Side-chain replacements in a nanobody designed against a putative quinol monooxygenase

The target was a putative quinol monooxygenase from Altererythrobacter, possibly a single domain of it: MIIVMGYIGLPAAEQDKAMEAISALVSATRQEVGCISYSFARDLLDPDIVRISEEWASEDALKAHGQQPHMAEFGKVAATLGITARALNRYVAGDGVPI

The starting binder was this nanobody, numbered sequentially along its chain: QVQLQESGGGSVQAGGSLRLSCVASGSISGINDMDWYRQAPGKQRELVAGIWSEWFLVYGDFVKGRFTISRDNAKNTVYLQMDSLKPEDTAVYYCAADQQISRNTVVRYWGHGTQVTVSS

Computed backbone of the complex, before any changes:
């Protein structure tokens, strides 16, 4: 399993205009083969940070995600949003167990 | 410290091509994302193209397939191939890079810019 997590810097003033594009991206990504989970969340303590969490069945599934039309469509919107930082890491992990 | 140096700008006629290069030097460990931005006089700086997470290529809507970003990791260089240039593409083009120095800290660096002038 592949975990992706981290954040993007997305100015709070830009977040409302990004919401439709983020909703479309998240909805389409959750339907992809090999997507186990996919979430964008506002950071409660830093209003300019959007946290990202993803779980993928394989590296091939994550690579295929990068080639999807909905990623390209989000890229067009992302180009207008003043994203200030991208700090995402990927991790090879075993299956999750409840704790 | 990271230093970014652009090259390859110049003057061309509409419909022409240019290839921009940006070389990263200094303490370059942890650079994951590299971008091209542009700024025309009196306009805000806008993203032209980016290579995010090595796999995700991002293009501004105005590019419409005319430009291609690529990266040579062995040379620490990012390229922007610009084809079918229009007068509206006239701007200073800037290289940018994000360096992740910890899980919670990213530093952005900017090049000095290279002028692209497209005459009709």
């Amino acid at each position: 399993m592949i975990i992706v997590m981290g954040y993007i810097g997305l100015p709070a003033a830009e977040q409302d205009k990004a919401m439709e594009a983020i909703s479309a991206l998240v909805s389409a990504t959750r339907q992809e083969v090999g997507c186990i989970s996919y979430s964008f969340a506002r950071d409660l303590l830093d209003p300019d940070i959007v946290r990202i969490s993803e779980e993928w069945a394989s590296e091939d599934a994550l690579k295929a995600h990068g080639q999807q039309p909905h990623m390209a469509e989000f890229g067009k919107v992302a180009a207008t949003l003043g994203i200030t930082a991208r700090a995402l890491n990927r991790y090879v992990a075993g299956d999750g167990v409840p704790i | 410290q990271v230093q970014l140096q652009e090259s390859g700008g110049g003057s061309v006629q509409a419909g022409g091509s240019l290839r921009l290069s940006c070389v990263a030097s200094g303490s370059i460990s942890g650079i994951n994302d590299m971008d091209w931005y542009r700024q025309a006089p009196g306009k805000q700086r806008e993203l032209v193209a980016g290579i995010w997470s090595e796999w995700f290529l991002v293009y501004g809507d105005f590019v419409k397939g005319r430009f291609t970003i690529s990266r040579d990791n062995a040379k620490n260089t990012v390229y922007l191939q610009m084809d079918s240039l229009k007068p509206e593409d006239t701007a200073v083009y800037y290289c940018a890079a994000d360096q992740q120095i910890s899980r919670n800290t990213v530093v952005r660096y900017w090049g000095h810019g290279t002028q692209v002038t497209v005459s009709s």

Nothing was measured in the laboratory; every structure and outcome was a computed prediction.

Trial 1 combined D33R in the binder's CDR1 with D98Y in CDR3. Both aspartates had formed salt bridges with target R86, and D33 had also packed against it. Predicted affinity fell sharply, and the starting design remained the running best. The model could not place the variant reliably. A positive charge at position 33 may have repelled R86, although neither replacement was tested alone.

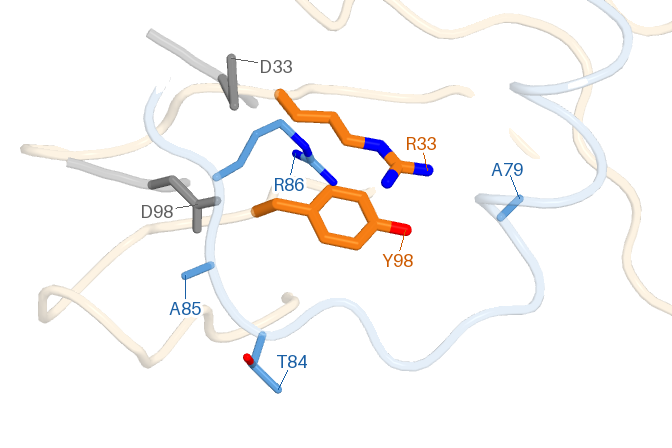
D33R and D98Y near target T84, A85 and R86, with old side chains in gray, new ones in orange and target residues in blue. Here and below, any dashes link polar atoms that lie close in one sampled model; the discussion ignores those that don't recur across predictions.

Trial 2 paired D33T with N104R in CDR3. D33 had been salt-bridged to target R86, while N104 had made a backbone hydrogen bond with target Y7. The variant was much more likely to bind, by the model, and became the running best. T33 packed against R86 and hydrogen-bonded to it, and R104 kept the bond to Y7. In CDR2, E54 gained a salt bridge with target R90 and W55 reached target E59. These additions may explain the gain, which could not be assigned to either replacement.

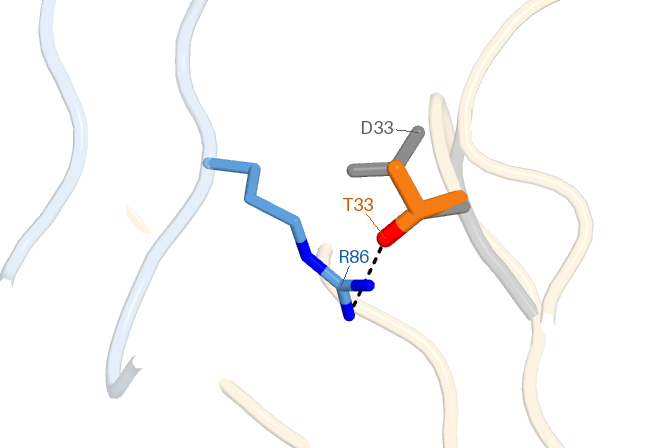
D33T beside target R86.

Trial 3 introduced N32H in CDR1, where the asparagine had hydrogen-bonded to the backbone of target R86. The replacement was predicted to be harmless but brought no gain, and was not kept. Histidine made the same bond, which probably accounted for the similar result.

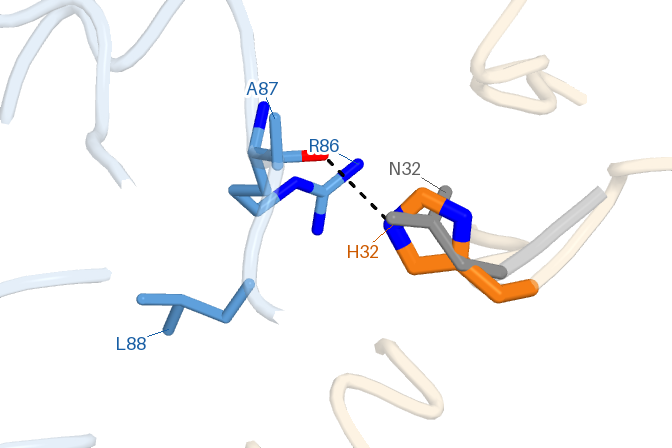
N32H near target R86, A87 and L88.

Trial 4 tested W52Y in CDR2. The tryptophan had lain against target A78, I83 and R86, spanning a helix, a loop and a strand. Predicted affinity fell, and W52 stayed. Tyrosine retained only the packing on R86, suggesting that its single ring was too small to cover the nonpolar A78 and I83 as well.

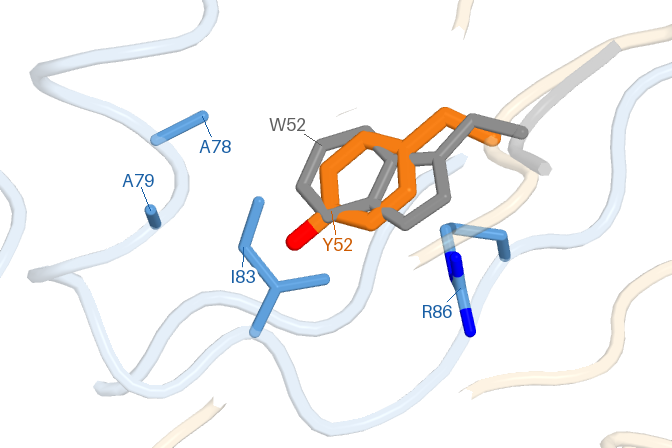
W52Y among target A78, A79, I83 and R86.

Trial 5 made the replacement F56Y in CDR2, where phenylalanine had rested on the helical target residues M71 and G75. This was predicted to be helpful and was carried into the running best. Tyrosine still packed on M71 and added hydrogen bonds to the backbone of M71 and G75. Glycine leaves the helix backbone accessible, which probably let the hydroxyl find polar partners while the ring stayed on the methionine.

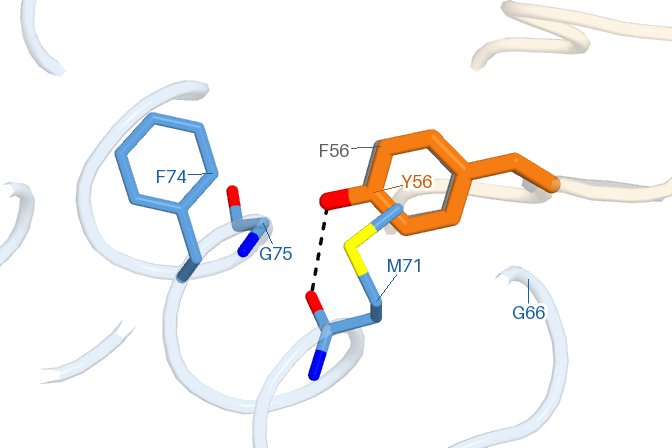
F56Y near target G66, M71, F74 and G75.

Trial 6 introduced D98M at the CDR3 aspartate that had formed a salt bridge with target R86. Predicted affinity rose, and M98 joined the running best. Methionine lay along target T84, A85 and R86, and binder W52 gained a backbone hydrogen bond with R86. Meanwhile, binder D35 lost its own salt bridge to R86, and T33 lost its hydrogen bond and packing there. A flexible nonpolar side chain covering the strand apparently outweighed these losses, perhaps because exposed salt bridges compete with water.

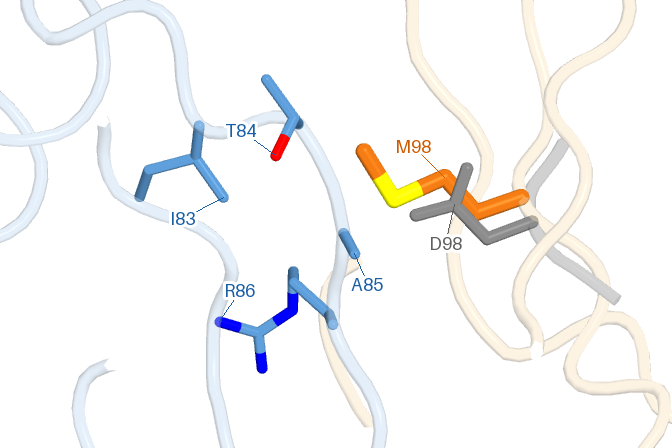
D98M alongside target I83, T84, A85 and R86.

Trial 7 combined T33E with Q100L in CDR3. T33 had by then only grazed target R86, whereas Q100 had packed on target A87 and hydrogen-bonded to N89. By the model, the variant was far less likely to bind, and it was discarded. No dependable binding arrangement emerged. Leucine's side chain cannot hydrogen-bond to N89, and glutamate may have fitted poorly at position 33, but these possibilities could not be separated.

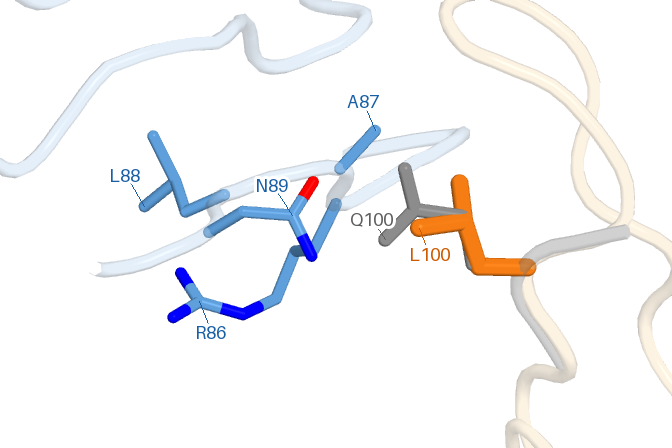
Q100L near target R86, A87, L88 and N89, with the variant overlaid on the earlier design's pose.

Trial 8 tested Y56F. The tyrosine had packed on target M71 and bonded to the backbone of M71 and G75. The replacement was predicted to be harmful, so Y56 remained. Phenylalanine kept the packing but lost the hydrogen bonds, and framework residue D61 no longer packed on target K76. Together with trial 5, this pointed to the hydroxyl as the source of tyrosine's advantage.

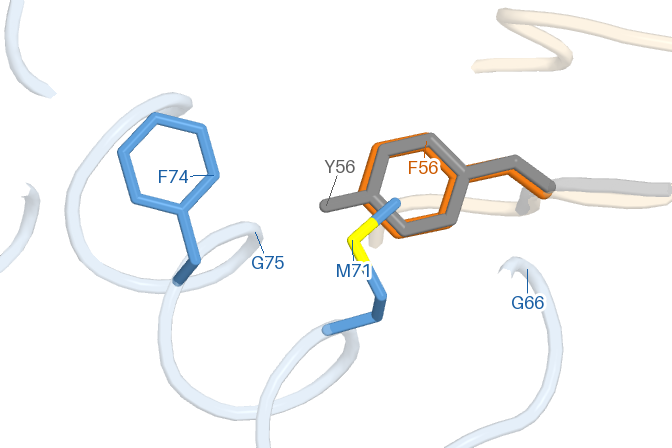
Y56F near target G66, M71, F74 and G75.

Trial 9 made the replacement T105S in CDR3, at a residue that had only brushed target Y7. Predicted affinity was essentially unchanged, and the running best stood. Serine was just as peripheral, so the threonine methyl group probably contributed little.

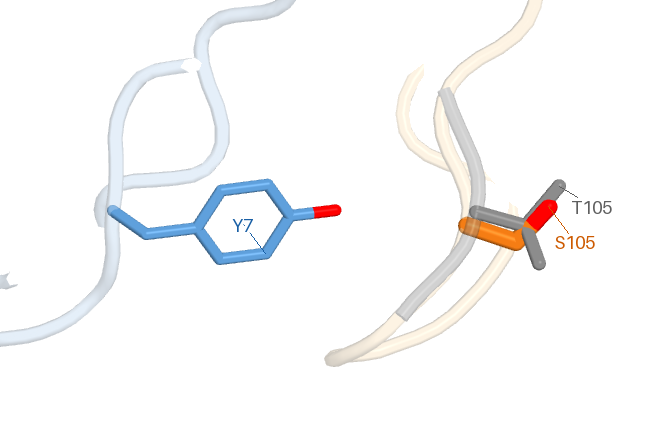
T105S near target Y7.

Trial 10 returned to W52Y, now in the design carrying Y56 and M98. Here W52 had packed on target A78, I83 and R86 and made a backbone hydrogen bond with R86. Predicted affinity dropped steeply, and the replacement was rejected. Tyrosine kept only the packing on R86, and binder W55 lost target L62. Although M98 picked up I83, this apparently did not make up for the broad tryptophan ring. The lost hydrogen bond may explain why the penalty exceeded that of trial 4.

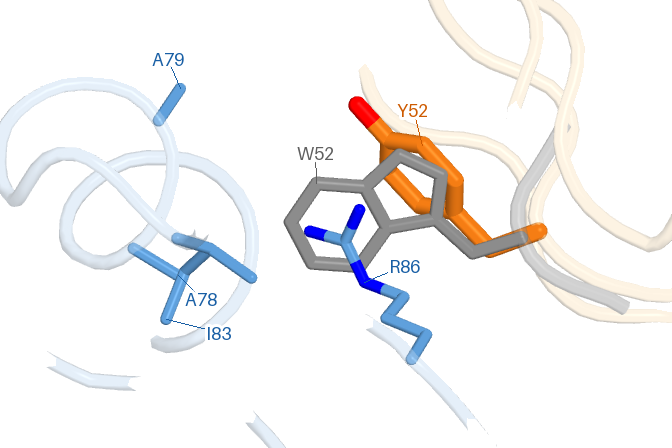
W52Y among target A78, A79, I83 and R86.

Trial 11 introduced Y56L in place of the tyrosine that had engaged target M71 and G75. This was predicted to be very harmful and was not adopted. Leucine scarcely reached either residue. Binder W55 lost target E59 and R90 while gaining G66, V58 gained target A79, and W52 lost its hydrogen bond with R86. Since phenylalanine had cost less, the aromatic ring probably mattered in addition to the hydroxyl, perhaps by holding CDR2 in position.

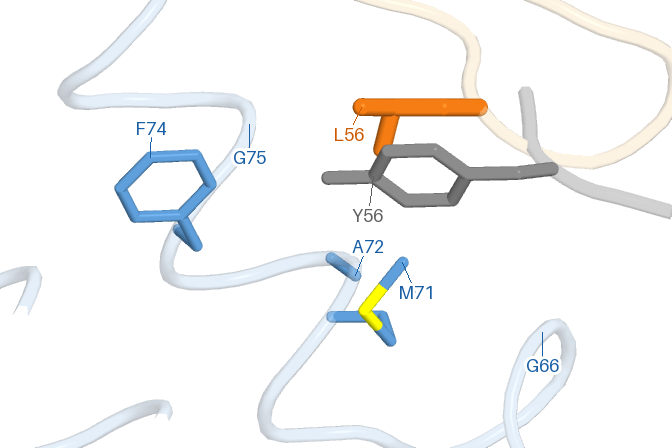
Y56L near target G66, M71, A72, F74 and G75.

Trial 12 paired Q100E with R104K. Q100 had contacted target A87 and N89, and R104 had made a backbone hydrogen bond with target Y7. The variant was about as likely to bind as the running best, by the model, and did not displace it. E100 preserved both the packing and the hydrogen bond, K104 kept the bond to Y7, and binder R103 added a backbone bond to Y7. Glutamate's resemblance to glutamine, and a backbone interaction that needs no particular side chain, plausibly explained the tolerance.

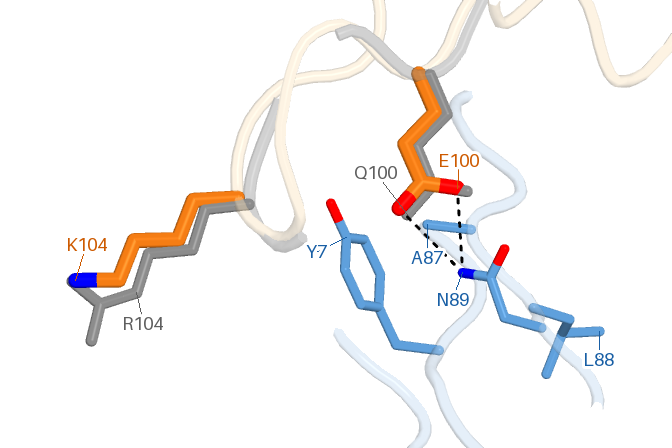
Q100E and R104K near target Y7, A87, L88 and N89.

Trial 13 combined N32T with E54F. N32 had bonded to the backbone of target R86, and E54 had formed a salt bridge with target R90. Predicted affinity fell by a wide margin, and neither replacement was kept. T32 maintained its bond, but F54 found no stable partner. The W52 hydrogen bond with target R86 also disappeared, as did the packing of W55 on target E59 and of D61 on target K76. Losing the acidic partner for R90 was the likelier cause, although it was not isolated.

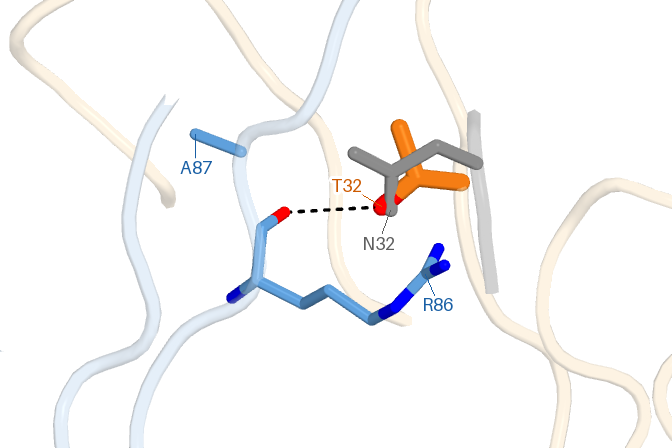
N32T near target R86 and A87.

Trial 14 tested W55G in CDR2. The tryptophan had packed against target E59, L62 and K63 on a helix and R90 on a strand. The model made this variant much less likely to bind, and W55 was retained. Glycine came only marginally near target G66 and Q67, while W52 lost its hydrogen bond with R86 and D61 its packing on K76. Removing the ring probably uncovered both the leucine and the aliphatic stems of the charged residues, and may have loosened the loop.

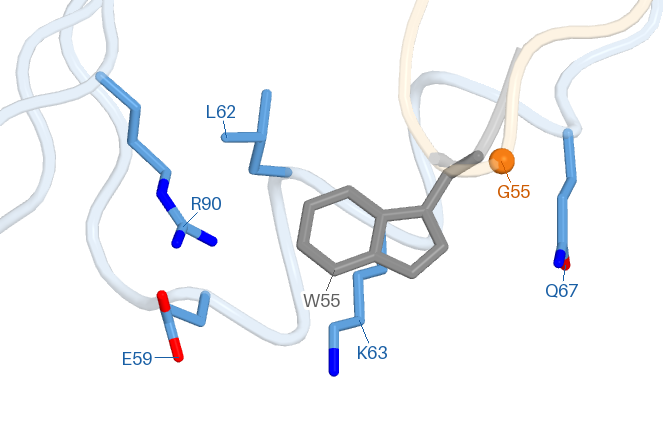
W55G near target E59, L62, K63, Q67 and R90.

Trial 15 paired W55F with V58A, also in CDR2. W55 had covered target E59, L62, K63 and R90, and V58 had sat against target G75. The pair was predicted to be strongly harmful and was dropped. F55 packed only on K63, A58 hardly reached G75, and W52 lost target I83. Both side chains had become smaller, and either could have left the surfaces less closely fitted.

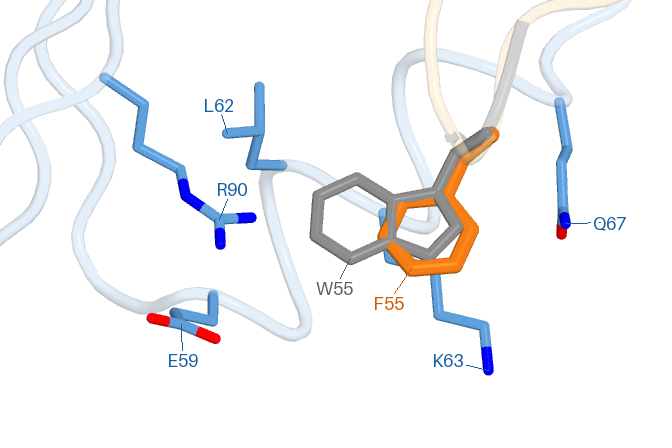
W55F near target E59, L62, K63, Q67 and R90.

Trial 16 combined Y56F with Y59R in the binder's CDR2. Y56 had bonded to target M71 and G75, while Y59 had only skimmed G75 and K76. Predicted affinity declined, leaving the running best in place. F56 packed on M71 without the hydrogen bonds, and R59 stayed at the fringe of target K76 and A79. Binder T33 regained its bond to target R86, but D61 lost its packing on K76. The outcome resembled that of Y56F alone, so the missing hydroxyl could account for it.

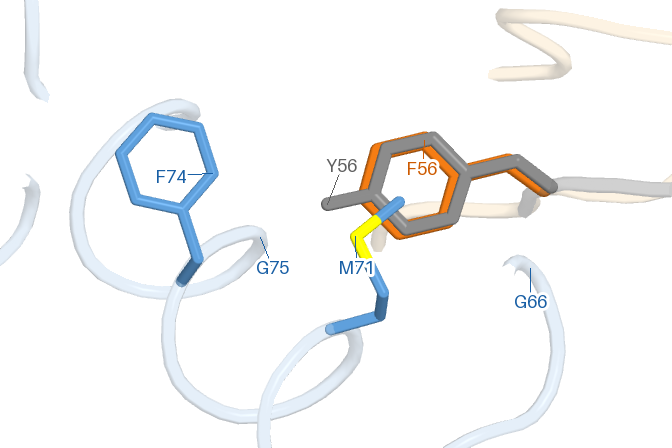
Y56F near target G66, M71, F74 and G75.

Trial 17 paired W55F with R103Y in CDR3. W55 had spanned the patch from target E59 to R90, and R103 had hydrogen-bonded to target Y91. Predicted affinity fell substantially, and the variant was set aside. F55 held L62 and K63 but not E59 or R90. Y103 exchanged the Y91 bond for a hydrogen bond with target R51 and a backbone bond with Y7. The recurrence of W55F in two poor variants suggested that phenylalanine was too small here, although it was never tested alone.

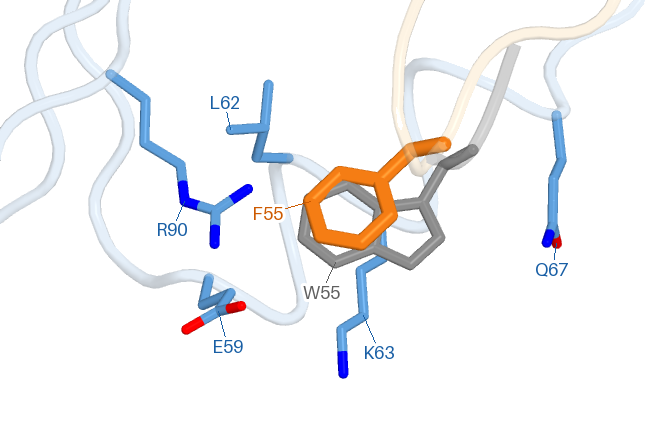
W55F near target E59, L62, K63, Q67 and R90.

The overall best design came from trial 6 and carried D33T, F56Y, D98M and N104R. It had a confidently modelled interface and much higher predicted affinity than the starting nanobody.

Its sequence was: QVQLQESGGGSVQAGGSLRLSCVASGSISGINTMDWYRQAPGKQRELVAGIWSEWYLVYGDFVKGRFTISRDNAKNTVYLQMDSLKPEDTAVYYCAAMQQISRRTVVRYWGHGTQVTVSS

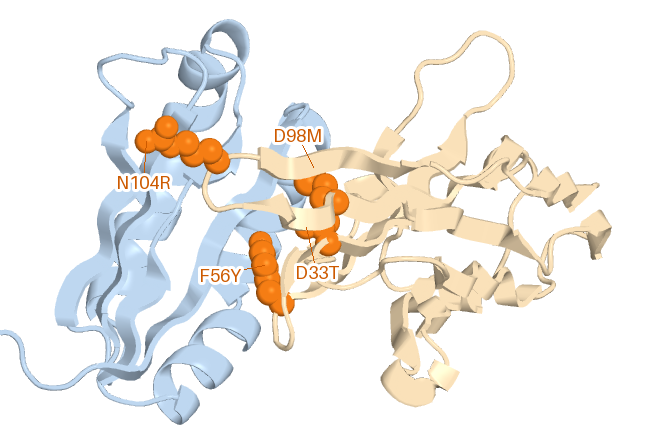
The whole final complex, with the target in pale blue, the binder in pale orange and side chains that differ from the start as orange spheres.

Overall, the predictions favored large aromatic side chains in CDR2: tryptophan at 52 over target A78, I83 and R86, tryptophan at 55 over target E59, L62, K63 and R90, and tyrosine at 56, with both ring and hydroxyl, against target M71 and G75. At binder position 98, they favored methionine along target T84 to R86 over a salt-bridging aspartate. Evidence from paired replacements, which was less certain, supported threonine at 33, an acid at 54 facing target R90, and glutamine or glutamate at 100 facing target N89. Binder V58, D61 and R103 also contacted the target but were not tested individually. Positions 32, 104 and 105 tolerated the substitutions to histidine, lysine and serine, respectively, without predicted gain. The changes to avoid, by the model, were shrinking any of the three CDR2 aromatics, removing the Y56 hydroxyl and, more tentatively, placing long charged side chains at 33 or nonpolar ones at 54 and 100.